Engineer: The target is a DNA repair protein MmcB-related protein from Rhodobacterales.

Target sequence: MPDDRHDPFAHDGPDDRAPAPSDALAEALLCLAADQPEPRPGQVLARGVCRHLLSHGFVTVEELTPVQGLRVDVMALGPKGEVWVIECKSSRADYTSDRKWQGYLEWCDRFFWAVDEAFPSELLPAETGLIVADGYDAEILRLGPETKLAGARRKTVTQKFARHAALRAQALRDPGARLGW

Starting binder: DVLERIRRAYDDGDLDEEEYYAVDALYRLKQRARRRGRDPDAYVELVGKAYADNPELWAKILRLLDEIEA

All structures and outcomes here are computed predictions, with nothing measured in a lab.

The first step is Y20F, in the binder's second helix, where the tyrosine rests against target H56. What happens?

Analyst: It is a predicted gain and becomes the reference. F20 still rests on H56, and binder A50 now packs on target L141. The ring appears to be enough here, without the hydroxyl.

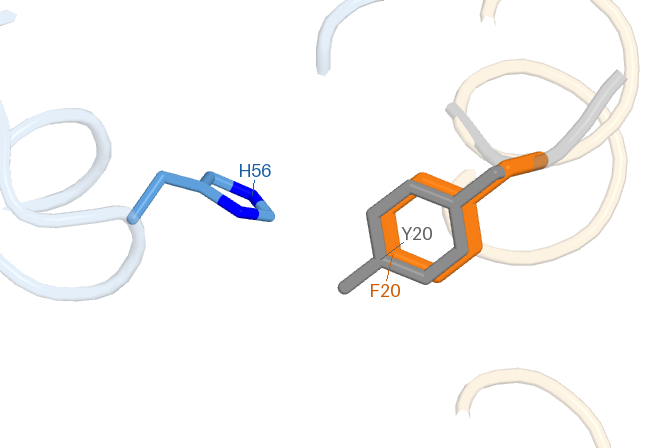
Y20F beside target H56, with the old side chain gray, the new one orange and target residues blue. These views use one predicted model apiece and draw its polar contacts as dashes; only those that persist from model to model count as bonds in the text.

Engineer: What about A25H? This helix 2 alanine only grazes target E139, I140 and L141.

Analyst: Computed binding drops sharply, and no reliable pose emerges. The space probably suits a methyl group and cannot hold a ring.

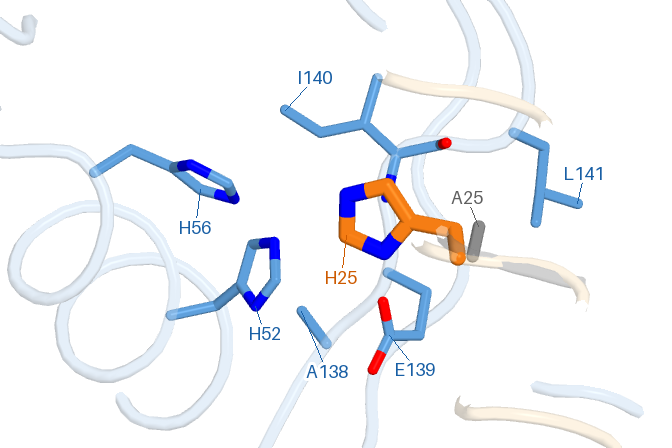
A25H overlaid on the reference pose, near target E139, I140 and L141.

Engineer: Next come A22D, R32N and Y43Q together. A22 brushes target I140 and L141, R32 forms salt bridges with D137 and E139, and Y43, in helix 3, packs against and hydrogen-bonds to E117.

Analyst: That is a large predicted loss, with no dependable placement. Removing salt bridges, losing a ring or putting charge beside hydrophobic residues could each contribute.

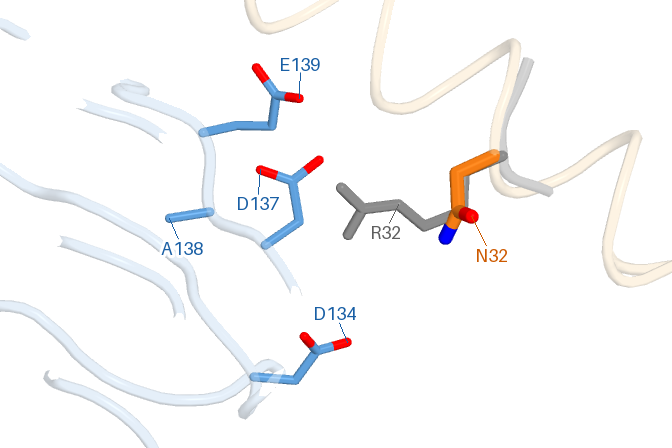
R32N overlaid on the reference pose, near target D137 and E139.

Engineer: And E17Q? That helix 2 glutamate pairs with target R110 and packs on L143.

Analyst: It is predicted to be neutral, so E17 stays. Q17 loses the salt bridge but keeps the L143 contact, which binder E18 now shares. The charge pair seems dispensable.

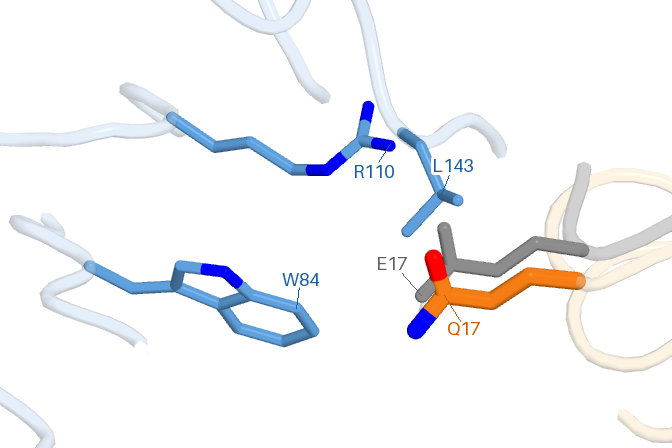
E17Q with target W84, R110 and L143.

Engineer: Y51, in helix 3, hydrogen-bonds to the backbone of target L141 and lies against L141 and R142. How does Y51L fare?

Analyst: Predicted binding is much weaker, and the pose becomes uncertain. Leucine has neither a flat ring nor a side-chain hydrogen-bond donor, and either may matter.

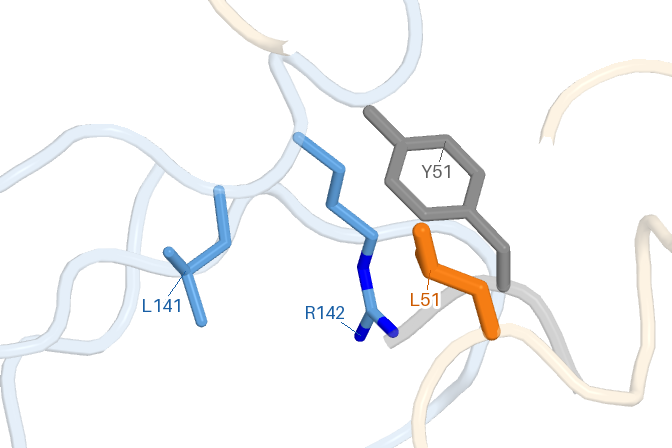
Y51L overlaid on the reference pose, by target L141 and R142.

Engineer: R28E reverses a helix 2 charge that rests against target E139.

Analyst: It is predicted to be strongly deleterious, leaving no credible pose. Target D137 and E139 form an acidic patch that likely repels the glutamate.

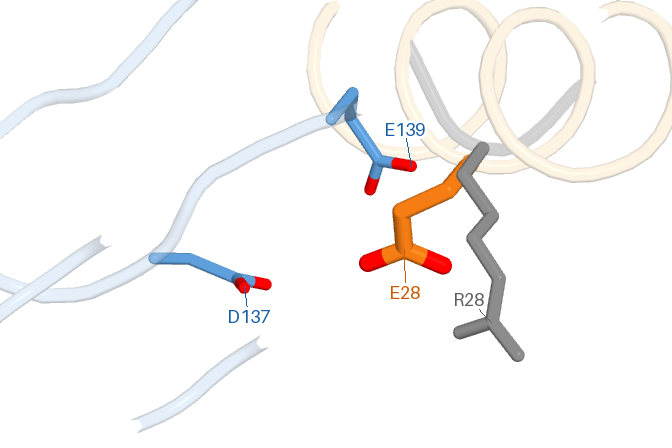
R28E overlaid on the reference pose, near target D137 and E139.

Engineer: What does D24E do? The aspartate, also in helix 2, sits near the like charge of target E139.

Analyst: Computed binding goes up, making this the reference. E24 remains near E139, but its extra length apparently lets it hydrogen-bond to target H56. Binder R28 also gains salt bridges to D137 and E139, and E18 packs on L143.

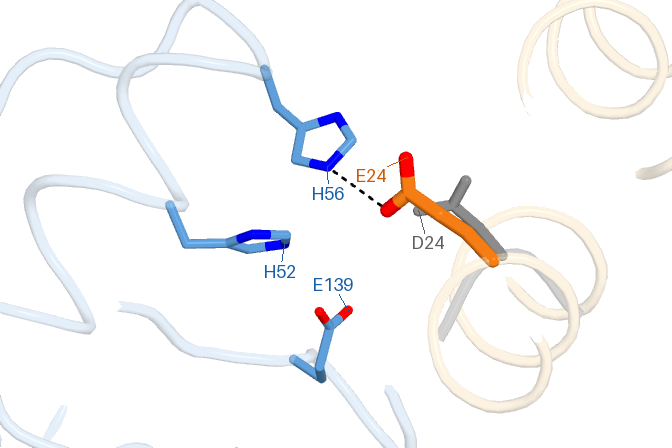
D24E with target H52, H56 and E139.

Engineer: Then K30L, at a helix 2 position with no consistent target contact?

Analyst: Predicted binding is essentially unchanged, and the mutation is not kept. L30 makes no lasting contact either. Elsewhere, binder L46 meets target V132 and K49 pairs with E122, without evident benefit.

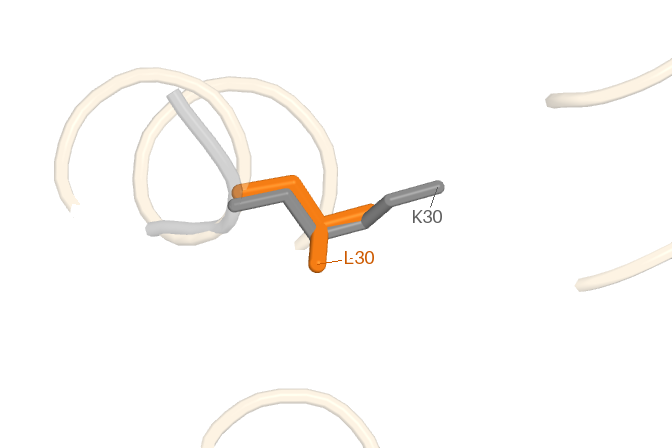
K30L, with no target residue close enough to draw.

Engineer: Now take E18D, L46M and N54D. E18 packs on target L143 and hydrogen-bonds to its backbone. L46, in helix 3, skims E117, V132 and L141, while loop residue N54 has no stable contact.

Analyst: The set gives a large predicted loss, and the binder shifts. M46 lands on different target residues, E27, A28 and C31, while neither aspartate holds a contact. No single mutation can be blamed.

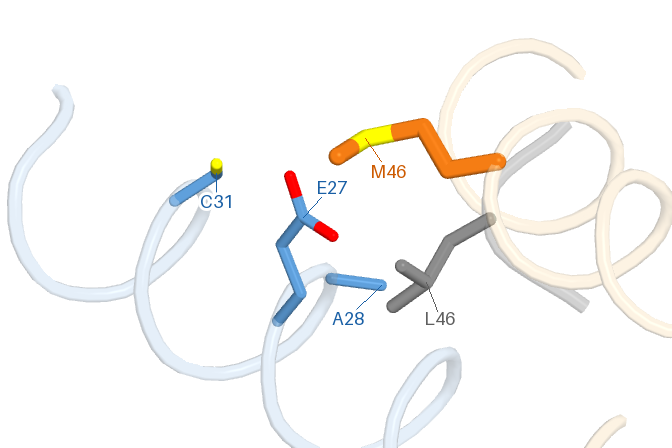
L46M near target E27, A28 and C31, with the old binder overlaid on the new pose.

Engineer: How about Y21L, L46V and D53F? Y21, in helix 2, nestles among target H56, W84, I140 and L143. L46 has only its light contacts, and loop residue D53 rests on A126.

Analyst: Computed binding falls steeply, and the pose moves. L21 touches I140, R142 and L143 but misses H56 and W84. V46 packs on E117 and V132, and F53 stays on A126. Binder E17 and E18 lose their hold, despite new contacts from R32 and R36. Losing the ring at 21 is a plausible cause, though not an isolated one.

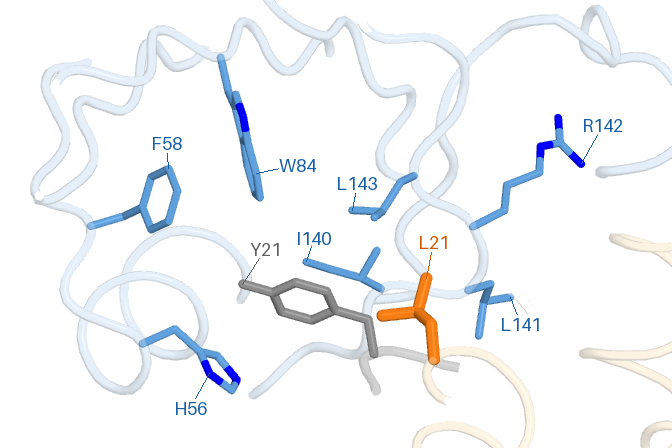
Y21L with target H56, W84, I140, R142 and L143.

Engineer: Consider E18D, R36E and Y51H. E18 holds target L143, R36 in helix 2 has no regular partner, and Y51 has its backbone bond to L141 and packing on L141 and R142.

Analyst: Predicted binding is stronger, and all three enter the reference. D18 still packs on L143 without the hydrogen bond, E36 stays free, and binder L46 packs on target V132. H51 keeps the L141 bond and the R142 packing. Histidine offers the ring and donor that leucine lacked, but the credit cannot be divided.

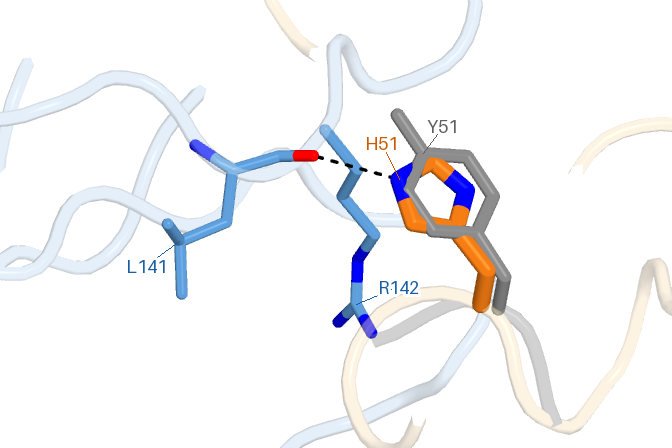
Y51H with target L141 and R142.

Engineer: What of Y21E alone, replacing the ring amid target H56, W84, I140 and L143?

Analyst: A large predicted loss follows. E21 retains only L143, and binder F20 and E24 both lose H56. The tyrosine seems to anchor its neighbors, and a charge is a poor match for this largely hydrophobic patch.

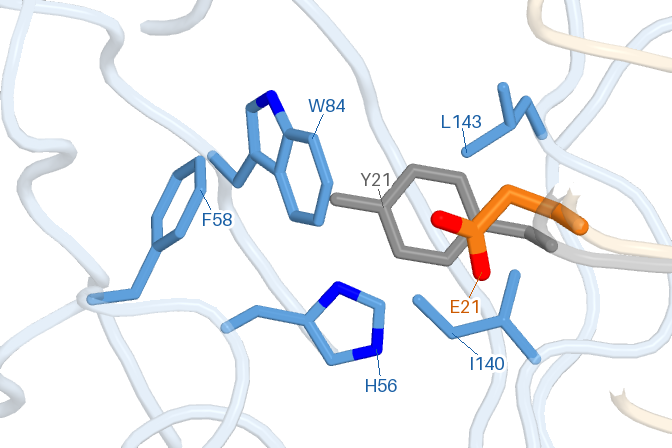
Y21E with target H56, W84, I140 and L143.

Engineer: Next are R7L, L29V and K49E. R7, in helix 1, grazes target H56. L29, in helix 2, packs on E139, and K49, in helix 3, brushes S121 and E122.

Analyst: Together they are predicted to be highly deleterious, with no trustworthy pose. E49 may repel E122, and valine is shorter and less suited to helices than leucine, but the effects are inseparable.

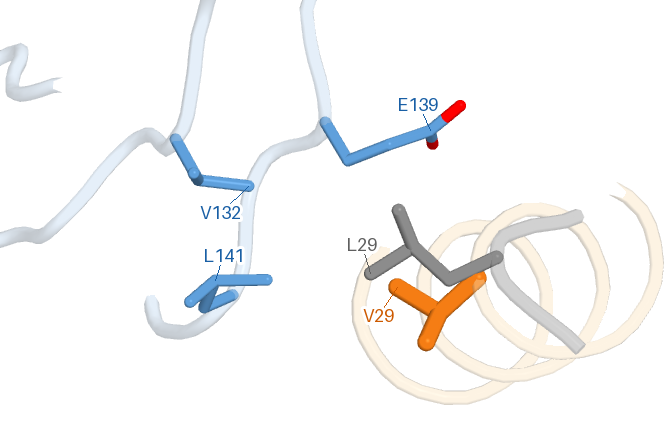
L29V overlaid on the reference pose, near target V132, E139 and L141.

Engineer: And D18L, where the helix 2 aspartate leans on target L143?

Analyst: Computed binding goes far down, and the binder has no settled position. The contacts don't explain this, since leucine might be expected to suit L143.

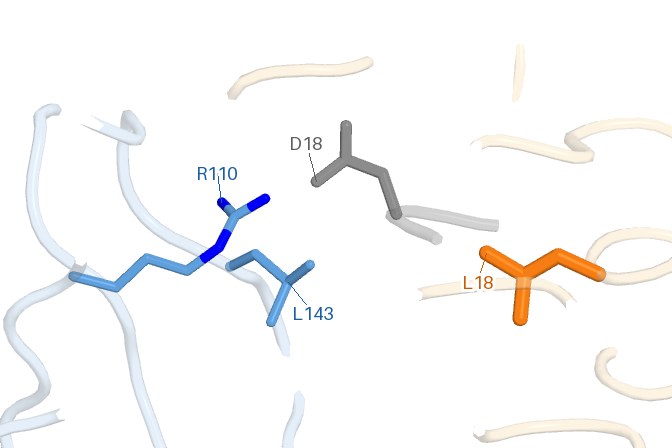
D18L overlaid on the reference pose, near target R110 and L143.

Engineer: V47A, K49F and H51Q all lie in helix 3. V47 skims target L141, K49 skims S121 and E122, and H51 bonds to the L141 backbone while packing on R142.

Analyst: Predicted binding is far weaker, without a convincing pose. Glutamine can donate a hydrogen bond but has no ring, which fits the leucine result, though the other mutations could be responsible.

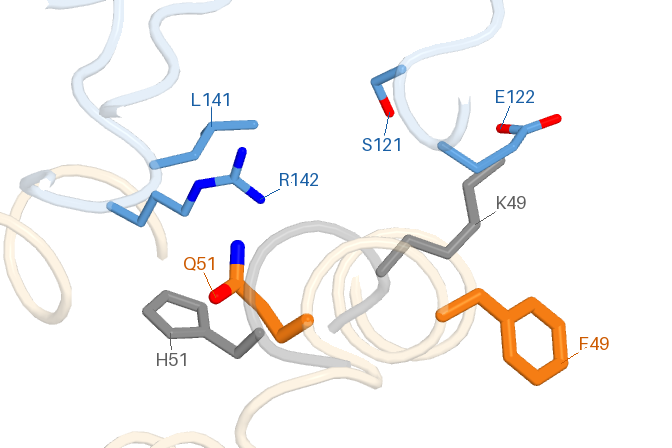
H51Q and K49F overlaid on the reference pose, near target S121, E122, L141 and R142.

Engineer: What happens with A25Q, at the alanine lightly touching target E139, I140 and L141?

Analyst: It is a large predicted loss, and the placement is unreliable. Flexible glutamine fails as histidine did, suggesting that size is the problem.

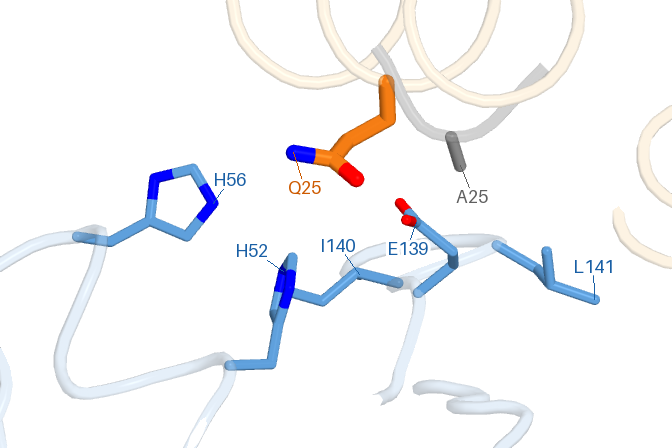
A25Q with target H56, E139, I140 and L141.

Engineer: How do L29P, R38L and D53E fare? L29 packs on target E139, loop residue R38 forms a salt bridge with E117, and D53 rests on A126.

Analyst: Computed binding declines sharply as the pose shifts. P29 still meets E139, but L38 loses E117 and E53 hardly reaches A126. Binder R32 also loses its bridge to E117, and H51 its bond to L141. Proline may distort helix 2, and the lost charge may add to that.

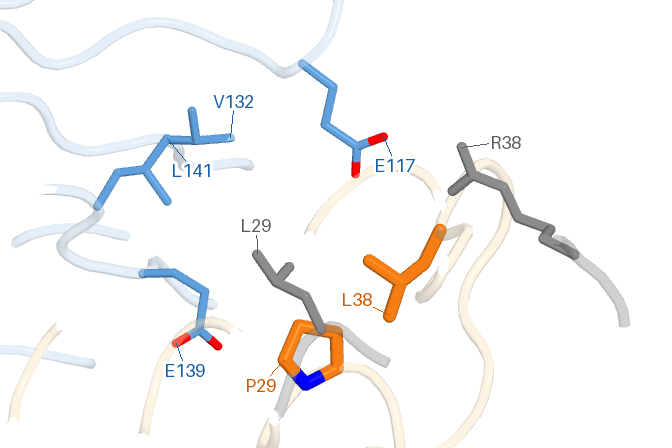
L29P and R38L with target E117, V132, E139 and L141.

Engineer: Which design comes out best overall?

Analyst: The one carrying E18D, Y20F, D24E, R36E and Y51H, a large predicted gain over the start, with a confidently modelled interface.

Its sequence: DVLERIRRAYDDGDLDEDEFYAVEALYRLKQRARREGRDPDAYVELVGKAHADNPELWAKILRLLDEIEA

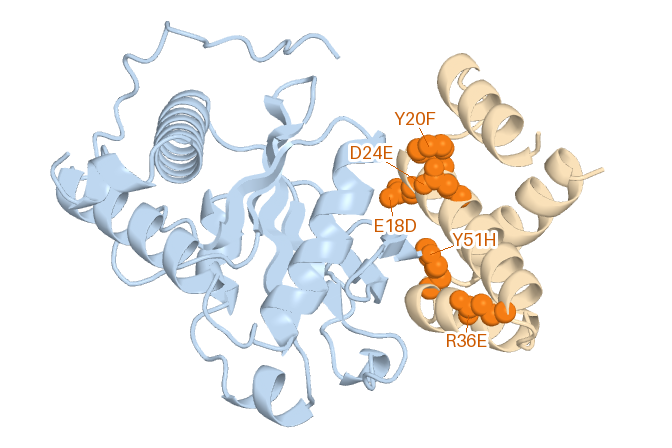
The whole final complex, with the target pale blue, the binder pale orange and side chains that differ from the start as orange spheres.

Engineer: So what does this target want from a binder?

Analyst: The predictions favor aromatic rings on helix 2, with Y21 against target H56, W84, I140 and L143, and F20 on H56. Glutamate at 24 reaches H56 too, and position 25 should stay small. On helix 3, position 51 appears to need a ring that can hydrogen-bond to the backbone of target L141, as histidine and tyrosine do, beside A50's backbone bond to R142.

The target's acidic residues favor arginine. Binder R28 pairs with D137 and E139, R32 with E117 and D134, and R38 with E117, although only R28 is tested alone. Binder E17's charge and K30 seem to matter little.

The predictions argue against acids at 21 or 28, bulk at 25, and leucine at 18 or 51. Proline within helix 2 is also suspect, though it appears only alongside other mutations.